# A nanobody against a MutS-like N-terminal domain

A lone tryptophan sits on a helix of the target, a DNA mismatch repair protein MutS-like N-terminal domain-containing protein from Bacteroidales. The starting nanobody rests its framework against this ring, while its CDR3 loop pairs with a nearby strand. All structures and outcomes here are predicted by a model and, though plausible, have not been checked by experiment.

Target sequence: METNNQNQEKSLLESYNWMKSKHPDAVFLFRSGDSYEAYKGDAERIGHTLSIGVSKESVGDMGTIPVVSFPMADLDVNLPKLIRKGLRVAICDKR

Starting nanobody: QVQLVESGGGLVQAGGSLRLSCGASGTLVSLNDMGWYRQASGKQRELVASITSGGRIKYADSVKGRFTISRDNAKNTVYLQMNSLKPEDTAVYYCKASAWSGRVLRIYWGQGTQVTVSS

Co-folded model of the target and the binder:
């Protein structure tokens, strides 16, 4: 039985930190609906590389943080740009 | 798009055994690492066992000697044989798989299967 007291929101921060600890040399893209999102330092690196605006957004229990988002359909154009800049990229389901 | 589907969970008495399976569907890409993680209510997700495509295996200390991980690379399926189960093994068990293609890591998680060990 899962708890209902914002554990899904708290799980987002814990999940993000856990994945970063397992793959510290990668920037992370998380699938969110029809978009990919990146957070915190990953958002800044990805936004700079792709020349996409970095916004400050409230994201669950992560607080107000840098966010970059782009449509899922743009991955074919954006992913090669990230790779060409030497980034390692982890692509995750949003769970 | 790859989806991981776990099966084999359930309720079992302490001392009993269960076999978990996790199959990947819809993939044309060989998976590099596969493994099992678990999360007990109110706790952080922890590694239970992992196995690389090259056969390197790692176990959490709490399950060594009781759990055995194996994989069938042709079917992209990973198994966890859990023997001598204890109430402390009660958790949701998640299958994880990952694959590198060049500099891109794709990470897949299953939906989880509940394992409950009664005293």
């Amino acid at each position: 039985m899962e708890t209902n007291n914002q554990n899904q929101e708290k799980s987002l921060l814990e999940s993000y930190n856990w994945m970063k600890s397992k793959h510290p040399d990668a920037v992370f893209l998380f699938r969110s609906g029809d978009s990919y999102e990146a957070y915190k330092g990953d958002a800044e690196r990805i936004g700079h590389t792709l020349s996409i605006g970095v916004s400050k957004e409230s994201v669950g229990d992560m607080g107000t943080i840098p966010v970059v988002s782009f449509p899922m359909a743009d991955l074919d154009v954006n992913l090669p740009k990230l790779i060409r800049k030497g980034l390692r990229v982890a692509i995750c389901d949003k769970r | 798009q790859v989806q991981l589907v776990e099966s084999g969970g359930g309720l079992v008495q302490a001392g009993g055994s269960l076999r978990l399976s996790c199959g990947a569907s819809g993939t044309l890409v060989s998976l590099n690492d596969m493994g099992w993680y678990r999360q007990a209510s109110g706790k952080q997700r922890e590694l239970v066992a992992s196995i690389t495509s090259g056969g390197r295996i790692k176990y959490a200390d709490s399950v060594k000697g009781r759990f055995t991980i194996s994989r069938d690379n042709a079917k992209n399926t990973v198994y966890l044989q859990m023997n001598s189960l204890k109430p402390e093994d009660t958790a949701v068990y998640y299958c994880k798989a990952s694959a590198w293609s060049g500099r891109v890591l794709r990470i897949y998680w299953g939906q989880g299967t509940q394992v409950t060990v009664s005293s």

Residues are numbered sequentially along each chain, without an antibody scheme. Each variant is compared with the working design, the best so far.

## CDR3 along the strand and neighboring helix

The first mutation is R103K. The binder's R103 lies against target I83, G86 and R88, hydrogen-bonds to the G86 backbone and pairs its own backbone with V89. The calculation is essentially indifferent, and arginine stays. Lysine loses G86 but keeps the other contacts, suggesting that another long, positive side chain can serve.

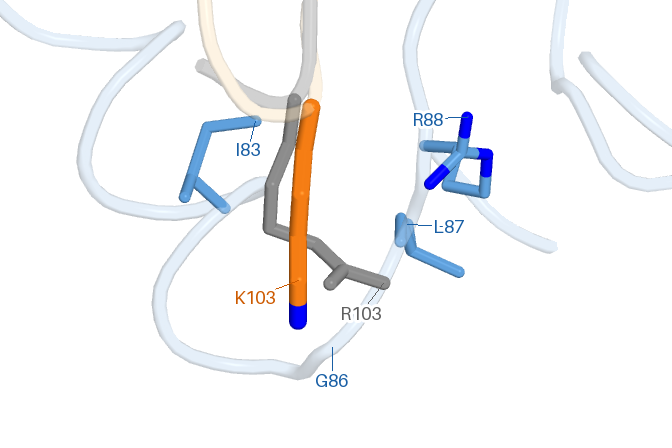
R103K beside target I83, G86 and R88, with the old side chain gray, the new one orange and target residues blue. Dashes in these pictures mark polar contacts in a single prediction; the text goes by what most predictions agree on, which may be fewer bonds.

The next variant combines W100Y, V104M and R106W. Beforehand, W100 touches target R88, V104 meets L79, I83 and I91, and R106 also reaches I91. The combination is strongly disfavored. No reliable binding arrangement emerges, and the loss cannot be assigned to any one mutation.

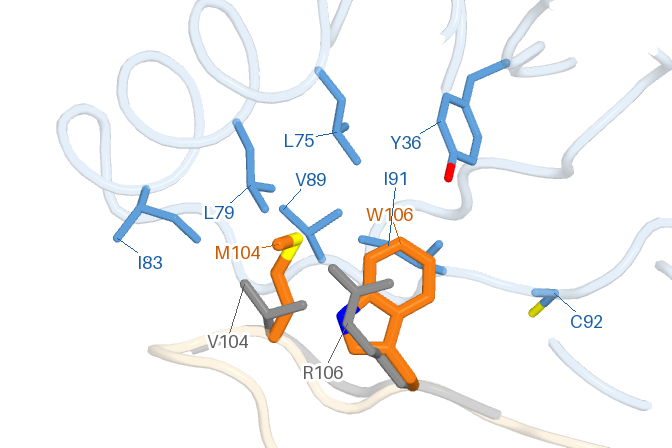
V104M and R106W laid onto the earlier pose, near target L79, I83 and I91.

V104R changes only the valine facing that hydrophobic patch of L79, I83 and I91. The calculation weighs heavily against it. The nanobody has no dependable pose, probably because a long, charged side chain is costly to bury among hydrocarbons.

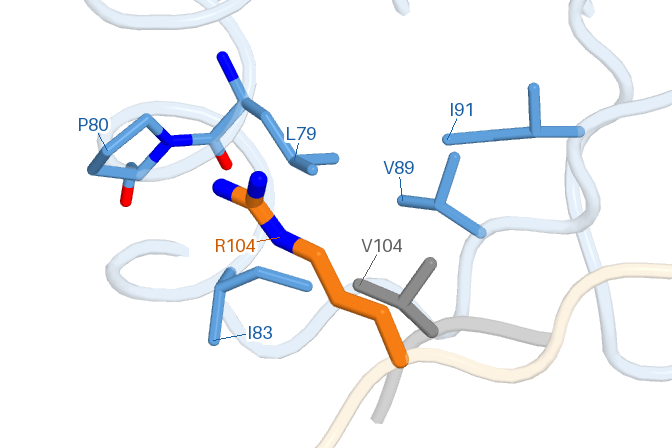
V104R laid onto the earlier pose, among target L79, I83 and I91.

R103V replaces the arginine that spans target I83, G86 and R88. It too is sharply disfavored, and its placement is uncertain. Since lysine is tolerated, the short, branched valine may lack the necessary reach or charge.

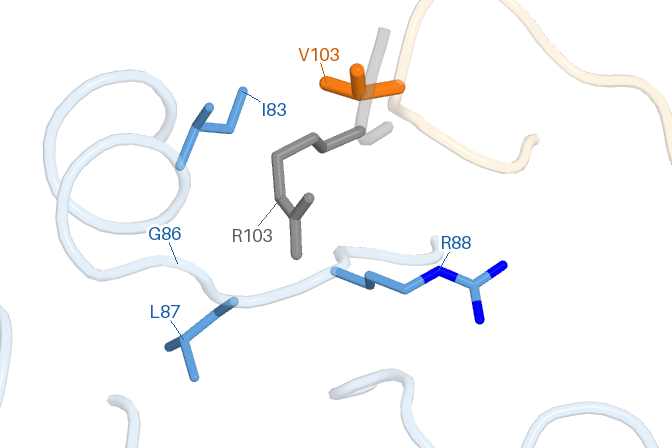
R103V beside target I83, G86 and R88.

With V104N, an amide replaces the valine against target L79, I83 and I91. This variant falls far behind, with no convincing complex. Asparagine is close to valine in size, so its polarity is a likely cause. The starting sequence remains the working design.

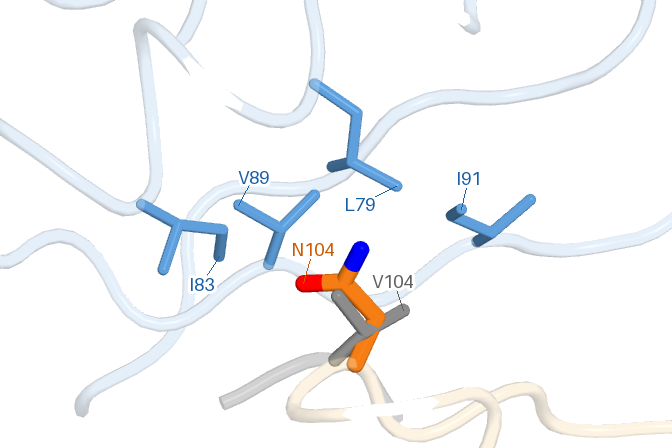
V104N laid onto the earlier pose, facing target L79, I83 and I91.

## Around target H23

S98Q, A99S and L105V arrive together. Neither S98 nor A99 has a steady contact, whereas L105 touches target H23 and A90 and pairs its backbone with V89 and I91. The calculation favors this variant, which becomes the working design.

V105 keeps A90 and the pairing but leaves H23, which binder Q98 now grazes and I107 leans against. Binder R45 gains a backbone hydrogen bond to the target's tryptophan, W18. Valine suits extended strands and may steady this one, although the three mutations are not tested separately.

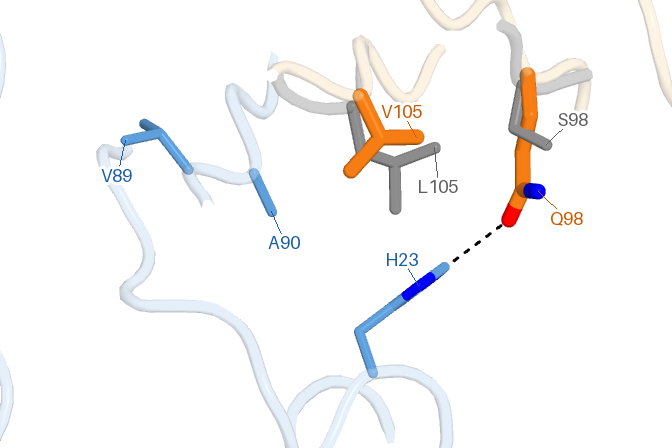
L105V and S98Q near target H23, V89 and A90.

K96N shortens a lysine that only brushes target H23. It is favored as well and is carried forward. N96 has no steady contact, and the newly gained R45 bond to W18 and I107 contact with H23 disappear. The contacts do not explain the improvement.

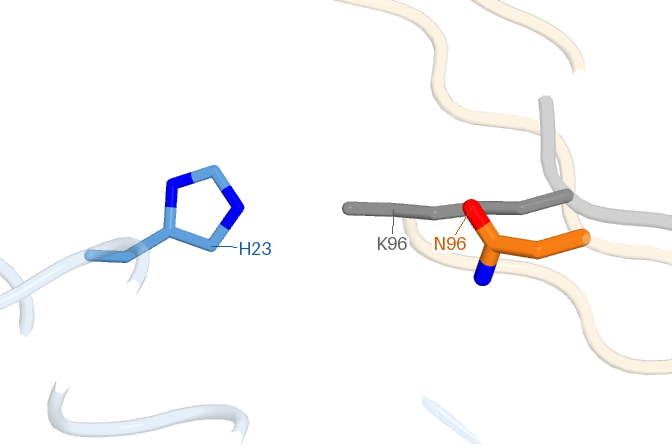
K96N near target H23.

## The CDR3 turn and paired strand

Another variant joins G102L, R103K and V105P. G102 has no steady partner, while R103 touches target I83 and bonds to the backbones of G86, L87 and V89. V105 meets target A90 and pairs with V89 and I91. The set is strongly disfavored, leaving no trustworthy pose. Proline lacks the backbone hydrogen needed for full strand pairing, which makes it a plausible but unproven cause.

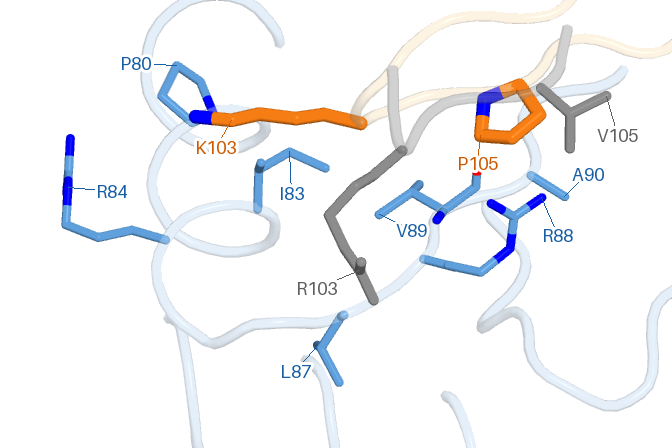
V105P and R103K laid onto the earlier pose, near target I83, R88, V89 and A90.

I107M alters a residue that sits against target M19, F28 and C92 and pairs with I91. The calculation disfavors it. Methionine retains M19, C92 and the pairing, but loses F28 as the pose shifts. The stiffer, branched isoleucine may fit this surface better.

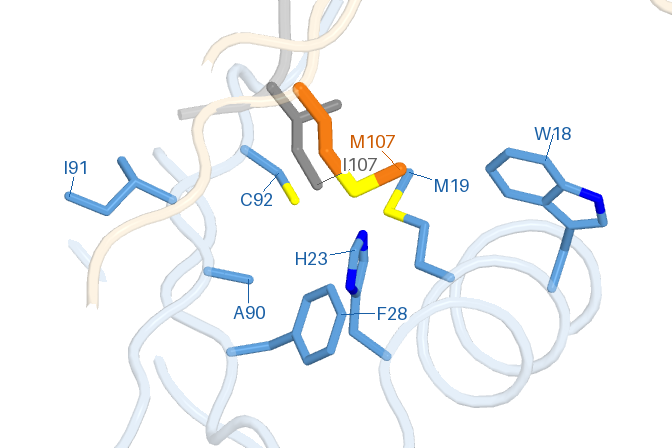
I107M among target M19, F28, I91 and C92.

R103Y puts a ring where arginine touches target I83 and bonds to the G86, L87 and V89 backbones. This variant is also disfavored. Tyrosine keeps I83 and V89 and adds R88, but forfeits the bonds to G86 and L87. Because lysine earlier loses a G86 bond without penalty, flexibility or charge may matter more than those bonds.

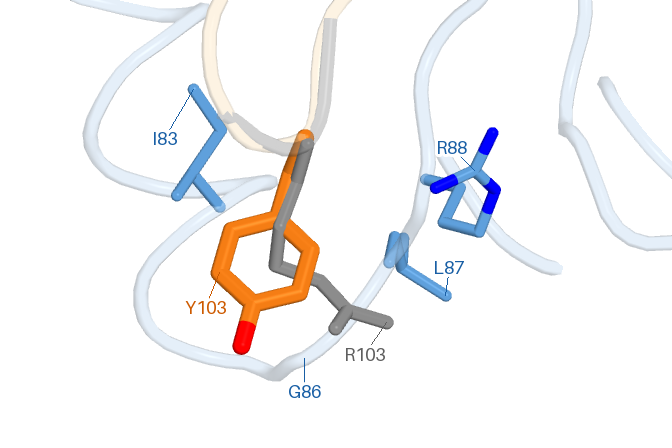
R103Y beside target I83, G86, L87 and R88.

G102I adds a side chain at a position with no steady target contact. The calculation prefers glycine, so the working design stands. Isoleucine finds no lasting partner either, and may restrict a turn that glycine makes easily.

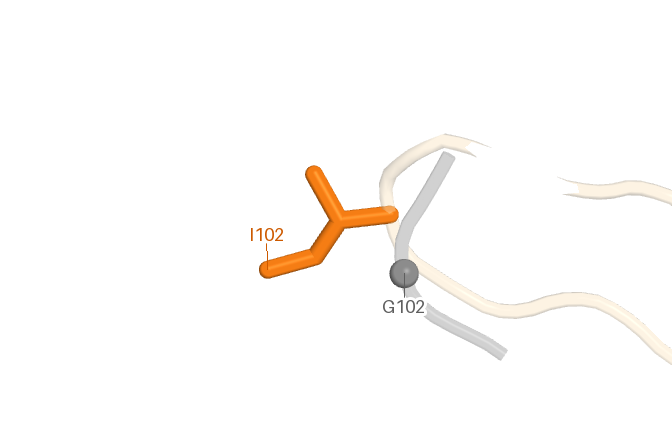
G102I, with no target residue close enough to be drawn.

## CDR1

N32Y replaces a CDR1 asparagine that makes no consistent contact with the target. It is strongly favored and joins the working design. Y32 has no steady contact itself, but binder R45 now lies against W18 and regains its backbone bond there. Binder I107 trades target F28 for H23, and Q98 loses a hydrogen bond to H23. The benefit appears indirect, perhaps arising from support for the shape of CDR3.

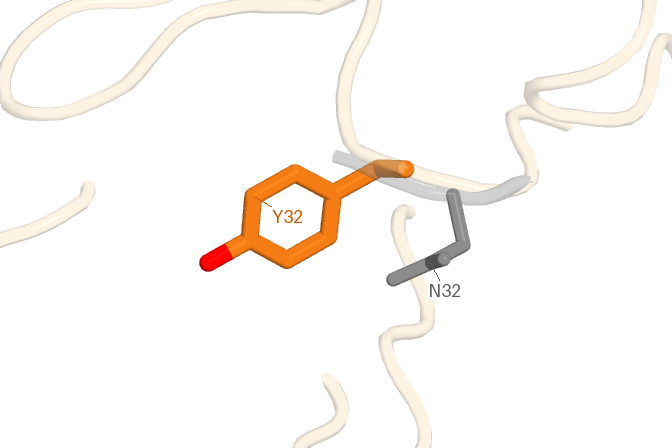
N32Y, with the old binder laid onto the new pose and no target residue near enough to draw.

## CDR3 from the paired strand to target R31

Y108Q removes a ring that rests on target R31 and hydrogen-bonds to it. The calculation disfavors this by a wide margin. Glutamine instead touches and bonds to target D93, and binder R106 settles against I91. Meanwhile, the backbones of binder I107 and W109 lose their bonds to R31 and D93, respectively. Tyrosine may hold R31 where it supports this wider network.

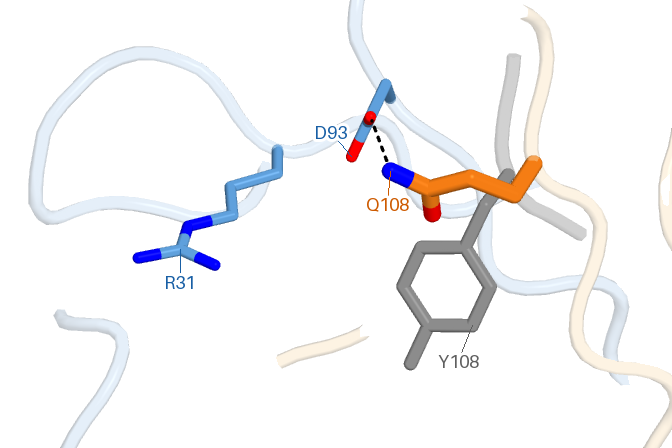
Y108Q with target R31 and D93.

V104I, R106K and Y108W are made together. V104 occupies the hydrophobic patch, R106 skims target R31, L79 and I91, and Y108 engages R31. The variant is heavily disfavored. I104 keeps the patch and K106 touches I91, but W108 only grazes D93, and the same I107 and W109 backbone bonds vanish. The resemblance to Y108Q points toward position 108 without clearing the other mutations.

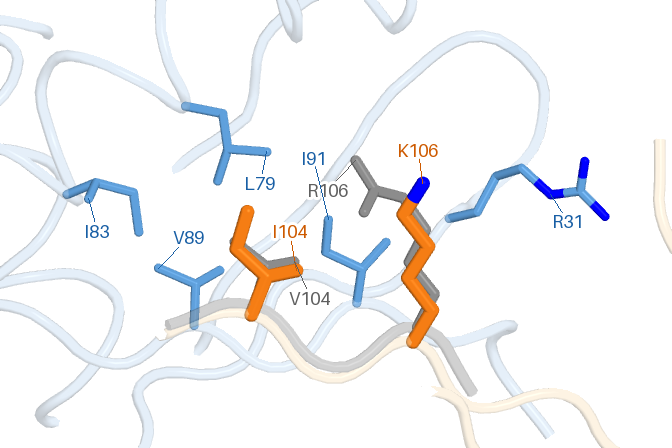
V104I and R106K near target R31, L79, I83 and I91.

R103T, V105T and Y108L change three contacts at once: R103 with target I83 and R88, V105 with H23 and A90, and Y108 with R31. Again the calculation greatly prefers the working design. The variant cannot be placed reliably. Earlier single mutations make positions 103 and 108 suspects, while the effect of V105T remains unknown.

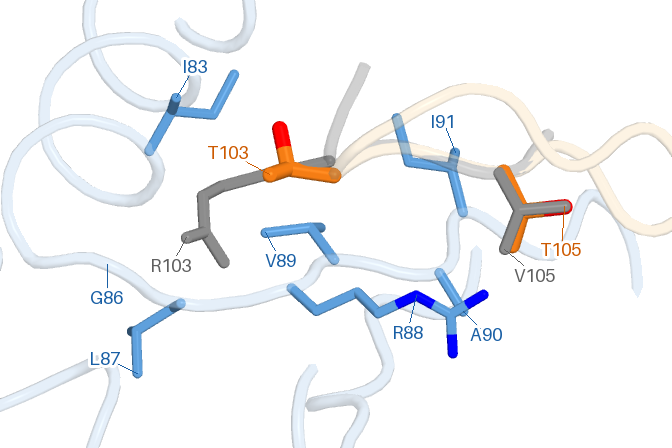
R103T and V105T beside target I83, R88, V89 and A90.

V105R replaces the valine that touches target H23 and A90 and pairs with V89 and I91. It is disfavored, and valine stays. Arginine preserves the pairing and H23 but loses A90. Both leucine and valine reach that alanine, suggesting that nonpolar packing there is useful.

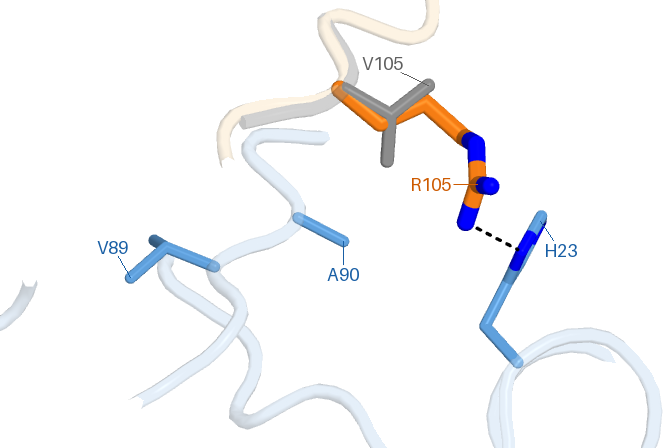
V105R near target H23, V89 and A90.

## The whole interface

The best design carries N32Y, K96N, S98Q, A99S and L105V. The calculation favors it strongly over the start and predicts its interface with confidence.

Final nanobody: QVQLVESGGGLVQAGGSLRLSCGASGTLVSLYDMGWYRQASGKQRELVASITSGGRIKYADSVKGRFTISRDNAKNTVYLQMNSLKPEDTAVYYCNAQSWSGRVVRIYWGQGTQVTVSS

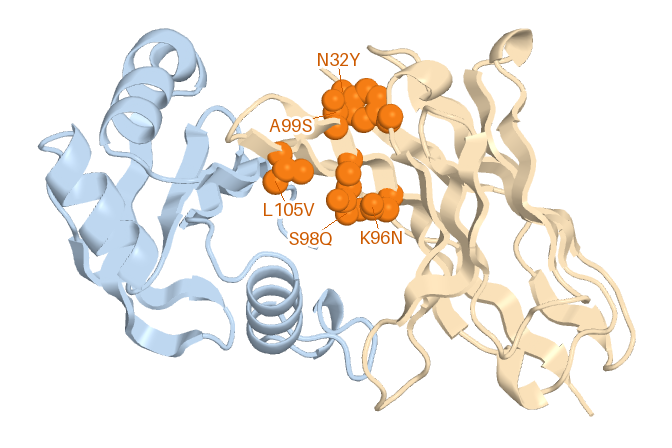
The final complex, with the target pale blue, the binder pale orange and side chains that differ from the start as orange spheres.

The predictions favor a CDR3 that extends the target's sheet, pairing binder positions 103, 105 and 107 with target V89, I91 and D93. Framework Y37, R45 and W109 gather around target W18, though none is tested by mutation.

Along CDR3, the preferred side chains are long and positive at 103, compact and hydrophobic at 104, and nonpolar at 105. Isoleucine suits 107, and tyrosine at 108 suits target R31. Away from direct contact, the predictions favor binder Y32, N96 and G102. They argue against polar or charged residues at 104, valine or tyrosine at 103, arginine and probably proline at 105, and replacements of Y108 that disturb the neighboring backbone bonds.